# Designing an antibody Fv against a Bacteroidales lipocalin-like protein

The target is a lipocalin-like domain-containing protein from Bacteroidales.

Target sequence: MKKIALSAIALLLLSACGQELNTPLEGKWQMQQVESDGQVTTVDTIYFNFQNTLFMYQIYSPKSDSFRSEYGFNNMPDNNSIVIELTDNPVPVASFLPFTDWTEATRHYSVEKVDRKQLILKADNKKYTFRKF

Starting Fv, with each chain numbered sequentially: VH: EVQLQESGPSLVKPSQTLSLTCSVTGDSVIRKAWSWIRKFPGNKLEYMGYIAPFGDTGYHPSLKSRISITRDTSKNQYYLQLNSVTTEDTATYYCARNALEYWGQGTSVTVSS VL: DIVLTQSPATLSVTPGDSVSLSCRASQSVSNYLHWYQQKSHESPRLLIKYATTLESGIPSRFSGSGSGTDFTLSINSVETEDFGMYFCQQLYTALYTFGGGTKLEIK

Co-folded model of the target and the binder:
């Protein structure tokens, strides 16, 4: 019983670890900084949330103590890339984009780092550093 | 084709909880935001709130203490609960898909003793 | 909260007249405004999306104009089936709001 249970747990953990090469992304991430052309800007009001194939872009406004959110889907074509598409939820994407640095509803990121504490994404010569929230 | 259908009681007593169901076909409840709207006697519309893909909700400020919107993704349904109803909650209730291009037929709810 | 003010509250016309219905927002909503028609005992029907885009299947006598805070729904040569309630709705924020409505009735 104990030996069989330990082997099953170890197999499940190995399966989870294998998926973890593709799944550390899961959860809520707070942006910390954006680096562009050698300039580093502190940004702590932006949150990316990943839940399986679902995605949420969330922006906190300190003045009004409120959030602006837009939903979409995320996809990883390979272990080093994320494609995120916003889908007119709950508002039209075009009304949301002016609050972001996105130029269209779809953004392509390369993954420089992802572990349980830190996520580093790159796009358009910018580097985005997030902490697990 | 996306279709929405409201169901629930047509008569509720004051102080009770109004519970309504929206059944959705032709689309997946988890993939969009879904809304509840009501029309009062006198033809005034009120947007009550929504449930979004992560299961999070947004509610009209005047209803925030009494309203709950939930879902069951396995049944492809979402729900309205409105607690402590009064006669002022008498209305036709609609479910709708965000951004309100698809509406249910509406269900008339009367709150009276 | 974004308040939408519709005017007039009631508009009495004869079939064949051309009319304009006003919707004014308390702050800019850009072009994120929809127009709906609601007849007695029916669900709202989307007529115009994003201020100016005619919804598929809606007669071309309906048109929308405006942006920012001032919006107009126009009906060129009103038909008898056009009588009923007309609502504007903003979708600039996640908690949508509706205007108070304009009743279009036969004179």
């Amino acid at each position: 019983m104990k030996k069989i249970a330990l082997s099953a747990i170890a197999l499940l953990l190995l399966s989870a670890c294998g998926q973890e090469l593709n799944t550390p992304l899961e959860g809520k991430w707070q942006m910390q900084q954006v680096e562009s052309d050698g300039q580093v800007t502190t940004v702590d009001t932006i949150y990316f949330n990943f839940q399986n194939t679902l995605f949420m872009y969330q922006i906190y406004s300190p003045k009004s103590d409120s959030f602006r959110s837009e939903y979409g889907f995320n996809n990883m074509p390979d272990n080093n890339s994320i494609v995120i598409e916003l889908t007119d939820n709950p508002v039209p994407v075009a009304s949301f984009l002016p609050f972001t640095d996105w130029t269209e509803a779809t953004r392509h990121y390369s993954v420089e780092k992802v572990d349980r504490k830190q996520l580093i994404l790159k796009a358009d010569n910018k580097k985005y550093t997030f902490r697990k929230f | 084709e996306v279709q929405l259908q409201e169901s629930g009681p047509s008569l509720v007593k004051p102080s009770q909880t109004l519970s309504l169901t929206c059944s959705v076909t032709g689309d997946s409840v988890i993939r969009k935001a879904w809304s509840w709207i009501r029309k009062f006697p006198g033809n005034k519309l009120e947007y009550m709130g929504y449930i979004a893909p992560f299961g999070d909700t947004g509610y009209h400020p005047s209803l925030k203490s009494r309203i709950s919107i939930t879902r069951d993704t396995s049944k492809n349904q979402y729900y309205l609960q409105l607690n402590s109803v009064t006669t002022e909650d008498t209305a036709t209730y609609y479910c709708a898909r965000n951004a309100l291009e698809y509406w249910g037929q509406g269900t008339s709810v009367t709150v009276s003793s | 909260d974004i308040v939408l003010t519709q005017s007039p509250a009631t508009l009495s016309v004869t079939p064949g007249d051309s009319v304009s219905l006003s919707c004014r927002a308390s702050q800019s909503v850009s072009n994120y405004l929809h127009w709906y028609q609601q007849k007695s005992h029916e669900s709202p029907r989307l007529l115009i999306k994003y201020a100016t885009t005619l919804e598929s299947g809606i007669p071309s006598r309906f048109s929308g104009s405006g942006s920012g805070t001032d919006f107009t729904l126009s009906i060129n040569s009103v038909e008898t089936e056009d009588f009923g309630m007309y609502f504007c709705q903003q979708l600039y924020t996640a908690l949508y709001t509706f205007g108070g409505g304009t009743k279009l009735e036969i004179k």

All structures and outcomes here are computed predictions, plausible but not checked by experiment.

## Design 1: VH 53 and VL 32

Changing P to N at VH position 53 and Y to L at VL position 32 scores far below the starting Fv, our initial reference. In the reference, VH P53 rests against target L54 and Y71. VL Y32 lies against target P92, A94 and S95, hydrogen bonding to the backbone of the latter two. The variant has no reliable pose, and losing either ring could be responsible.

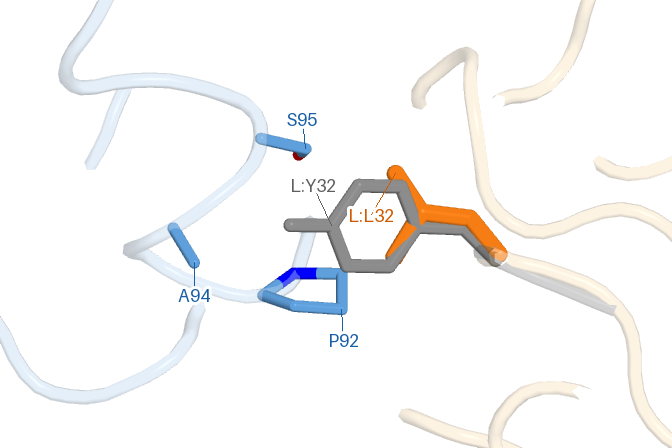
Y to L at VL position 32, overlaid on the reference pose, with the old side chain gray, the new one orange and target P92, A94 and S95 blue. In every panel, a dashed line is a polar contact in that particular model; the description keeps to bonds found in a majority of the models.

## Design 2: VL 92

With Y to F at VL position 92, in CDR-L3, the design ranks about level with the reference. The tyrosine sits against target S95, whereas phenylalanine only grazes target R68 and V91. Neither the hydroxyl nor that S95 contact seems to contribute much. The change is not kept.

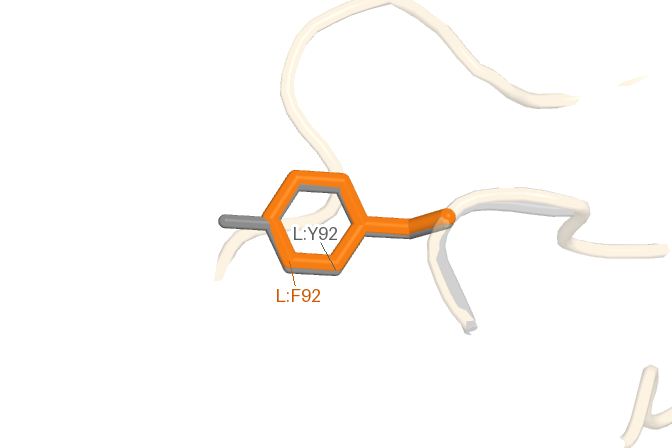
Y to F at VL position 92, with the old binder overlaid on the new pose.

## Design 3: VH 52 and 54

A to L at VH position 52, together with F to M at VH position 54, makes the modelled interaction much weaker. In CDR-H2, VH A52 touches target Y71, while VH F54 nestles among target strand residues N49, F50, Q51, L54, F55, M56 and Y71. The new contacts are uncertain. Leucine may crowd the site, or flexible methionine may be a poor substitute for a flat ring.

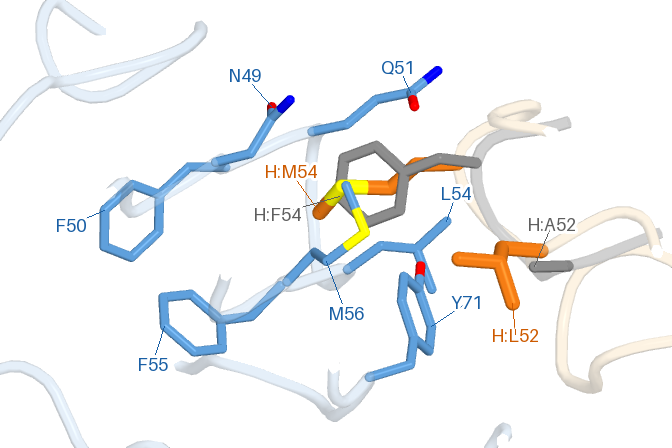
A to L at VH position 52 and F to M at VH position 54, with target residues including L54, M56 and Y71.

## Design 4: VH 52

On its own, A to Y at VH position 52 ranks far lower than the reference. The alanine's contact with target Y71 gives way to no dependable pose. Its methyl group probably fills the available space, which would also fit the leucine result in design 3.

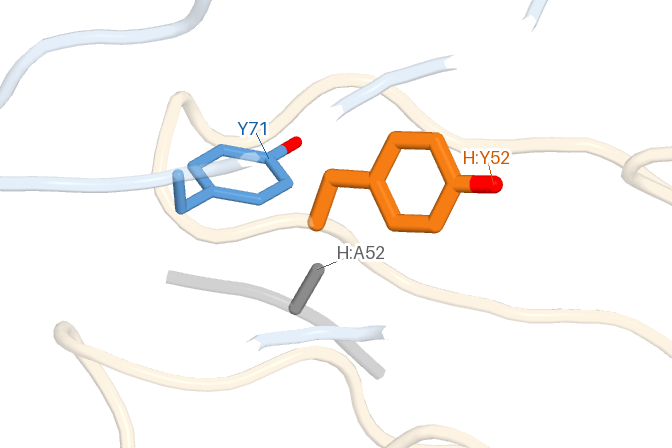
A to Y at VH position 52, beside target Y71.

## Design 5: VH 54 and VL 96

This design pairs F to Y at VH position 54 with Y to F at VL position 96, and predicted affinity is lower. The first change adds a hydroxyl where VH F54 fits against the target's strands. The second removes the hydroxyl through which VL Y96 bonds to the backbone of target P90. Either could be costly, and there is no trustworthy pose to help separate them.

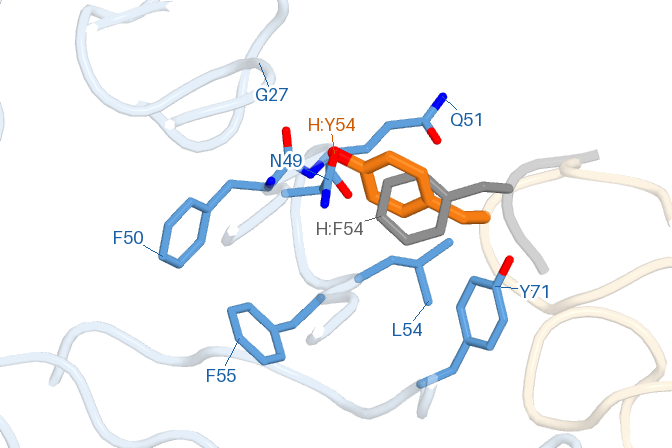
F to Y at VH position 54, with target residues including N49, Q51, L54 and Y71.

## Design 6: VH 56 and VL 93

Combining D to R at VH position 56 with T to S at VL position 93 underperforms badly in silico. VH D56 hydrogen bonds to target Y71, while VL T93 merely brushes target V91. Replacing a short acceptor with a long cation is the likelier cause, though the changes are not isolated and the variant's placement is uncertain.

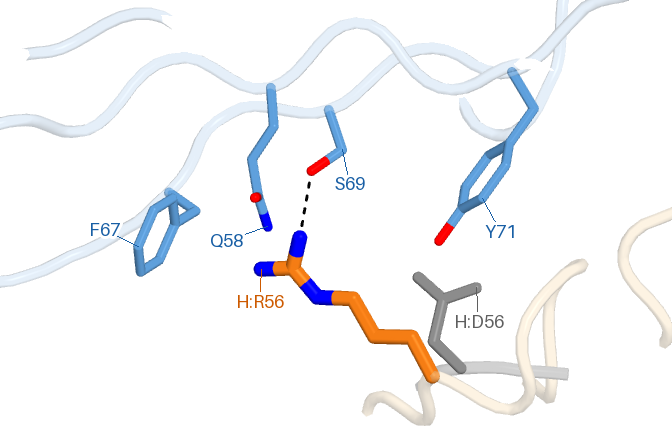
D to R at VH position 56, with target Q58, F67, S69 and Y71.

## Design 7: VH 54

A single change, F to V at VH position 54, scores far below the reference. No convincing pose emerges. Valine is hydrophobic but short and branched, so it probably cannot cover the surface around target N49, M56 and Y71 as the ring does. Alongside the methionine and tyrosine designs, this suggests a preference for a flat, nonpolar ring.

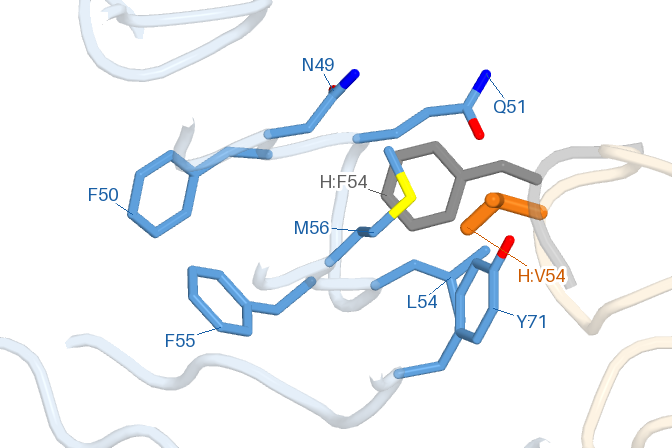
F to V at VH position 54, overlaid on the reference pose near target N49, L54, M56 and Y71.

## Design 8: VL 32 and 91

With Y to H at VL position 32 and L to H at VL position 91, the modelled interaction gets weaker. Both original side chains lean on target P92, and VL Y32 also reaches target A94 and S95. Polar histidines may suit the proline's hydrocarbon ring less well, but their contacts are unresolved and neither can be blamed alone.

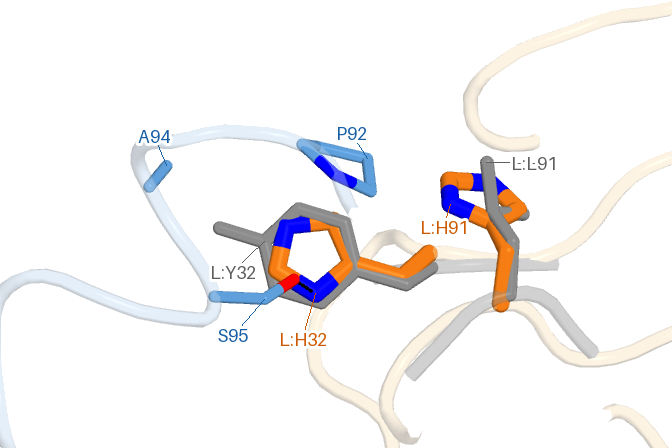
Y to H at VL position 32 and L to H at VL position 91, with target P92, A94 and S95.

## Design 9: VL 32

Changing Y to F at VL position 32 scores above the starting Fv, and this design becomes the reference. The CDR-L1 ring still covers target P92 and the helical A94 and S95, but its hydrogen bonds to the backbone disappear. Elsewhere, VH A33 gains contact with target P90, and VH F54 loses contact with target F50. Perhaps the bonds do not repay the cost of stripping water from the hydroxyl, or the ring settles better without them.

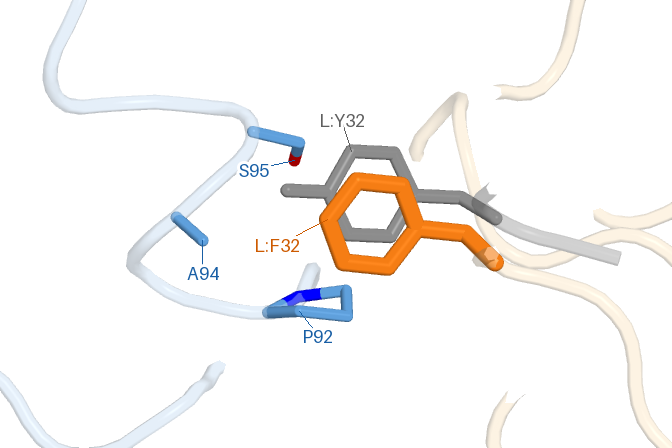
Y to F at VL position 32, with target P92, A94 and S95.

## Design 10: VL 32

After F to L at VL position 32, predicted affinity is much lower. The ring's contacts with target P92, A94 and S95 have no reliable counterpart in the variant. Aromatic faces stack well on proline, so hydrophobicity alone is probably insufficient. Leucine here may also account for the drop in design 1.

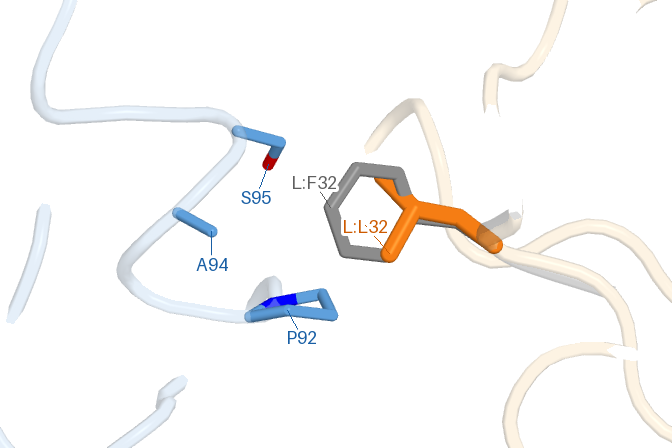
F to L at VL position 32, overlaid on the reference pose with target P92, A94 and S95.

## Design 11: VL 94

The design with A to P at VL position 94 ranks far lower. In the reference, this alanine touches target P90. Proline restricts the backbone and removes its amide hydrogen, which may distort CDR-L3, although the model is too uncertain to show it.

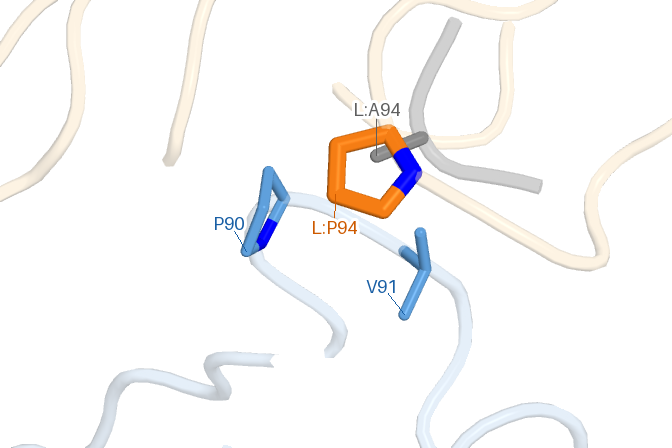
A to P at VL position 94, with target P90 and V91.

## Design 12: VH 32 and VL 31

Together, K to D at VH position 32 and N to D at VL position 31 score far below the reference. VH K32 only skims target N89, VL N31 has no consistent contact, and the variant cannot be placed reliably, so contacts do not explain the loss. The added negative charge might disturb the loops.

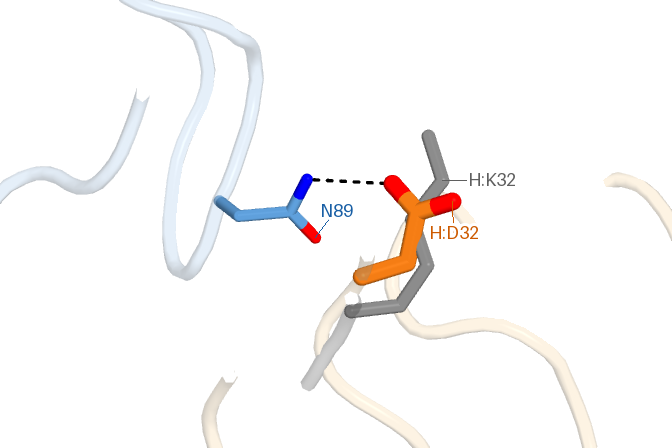
K to D at VH position 32, near target N89.

## Design 13: VH 33 and 99

A to T at VH position 33 plus A to L at VH position 99 greatly outperforms the reference in silico, and both changes carry forward. VH T33 keeps alanine's backbone hydrogen bond to target N89 and its contact with target P90, and adds another bond to N89. In CDR-H3, VH L99 reaches target V91 and P92, where alanine makes no steady contact.

Hydrogen bonds also appear from the VH R31 backbone to target N89, and from VH N98 to the target D88 backbone. The pair seems to give this target loop both a polar partner and nonpolar cover, though neither change can be credited separately.

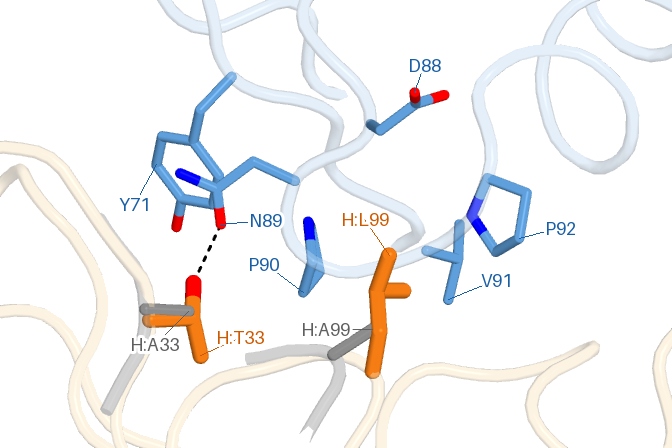
A to T at VH position 33 and A to L at VH position 99, with target Y71 and D88 through P92.

## Design 14: VH 30 and 98

Changing I to V at VH position 30 and N to Y at VH position 98 leaves predicted affinity about the same, so the reference stands. Either residue at VH 30 just grazes target L54. VH Y98 trades asparagine's bond to the target D88 backbone for packing along target D88, N89 and P90, possibly an even exchange.

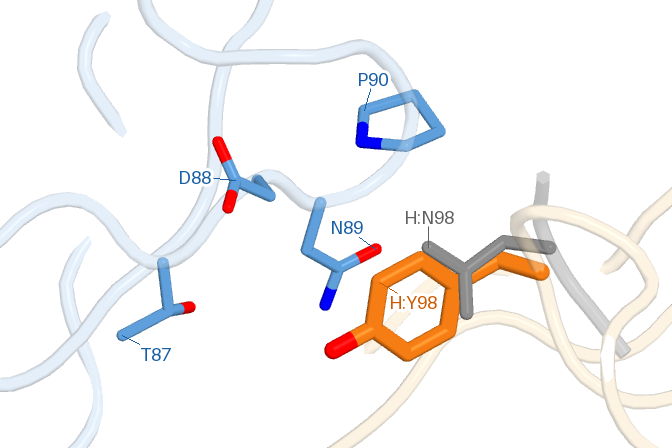
N to Y at VH position 98, with target T87, D88, N89 and P90.

## Design 15: VH 31 and 54

With R to T at VH position 31 and F to D at VH position 54, the modelled interaction gets far weaker. In the reference, VH R31 contacts target F73 and N89, and VH F54 covers the strand patch around target L54 and Y71. The variant's pose is unreliable. Burying a charge in place of the ring is the main suspect, given design 7, but threonine could contribute.

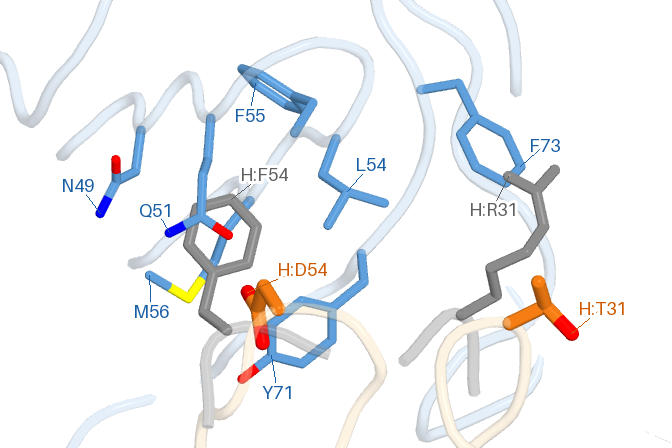
R to T at VH position 31 and F to D at VH position 54, overlaid on the reference pose near target L54, M56, Y71 and F73.

## Design 16: VH 31 and VL 92

Pairing R to S at VH position 31 with Y to M at VL position 92 ranks higher, and both changes are kept. VH S31 still touches target F73 but loses the backbone bond to target N89, which gains a bond from VH N98. VL M92 replaces tyrosine's packing against target S95 with a hydrogen bond from its own backbone to that residue. Slimmer side chains may let the loops settle better, though which change helps is unknown.

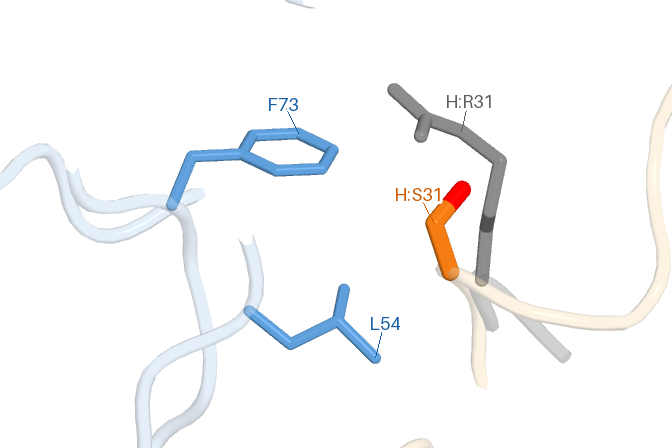
R to S at VH position 31, with target L54 and F73.

## What the predictions favor

Design 16 is the best overall, scoring far above the start with a confidently modelled interface. It carries S31, T33 and L99 in VH, and F32 and M92 in VL.

Final sequence: VH: EVQLQESGPSLVKPSQTLSLTCSVTGDSVISKTWSWIRKFPGNKLEYMGYIAPFGDTGYHPSLKSRISITRDTSKNQYYLQLNSVTTEDTATYYCARNLLEYWGQGTSVTVSS VL: DIVLTQSPATLSVTPGDSVSLSCRASQSVSNFLHWYQQKSHESPRLLIKYATTLESGIPSRFSGSGSGTDFTLSINSVETEDFGMYFCQQLMTALYTFGGGTKLEIK

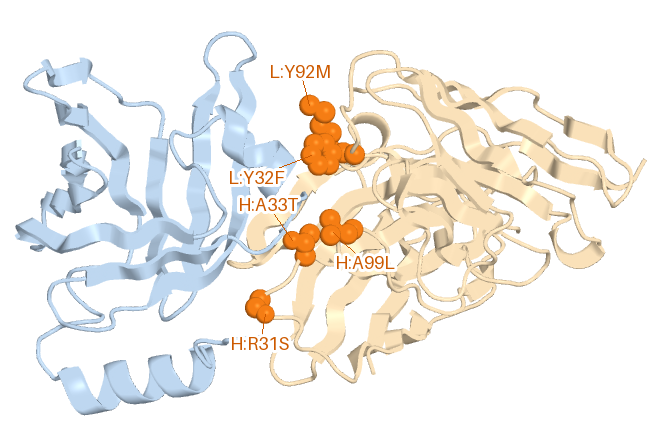
The final complex, with the target pale blue, the binder pale orange and side chains that differ from the start as orange spheres.

Against the target's strands, the predictions favor phenylalanine at VH 54 and a small side chain at VH 52. VH P53 and the acceptor VH D56, both meeting target Y71, also look worth keeping, although each is changed only in a pair.

Along target D88 to S95, they favor an aromatic ring at VL 32, preferably phenylalanine, and the combination of a small hydrogen-bonding residue at VH 33 with an aliphatic one at VH 99. VL L91, A94 and Y96 support this contact around target P90 and P92. VH 30, VH 31, VH 98 and VL 92 allow some variation.

The models disfavor bulk at VH 52, aliphatic replacements for the rings at VH 54 and VL 32, and proline at VL 94. On weaker evidence from paired changes, they also disfavor charge at VH 54 and charge reversal at VH 32 or VH 56.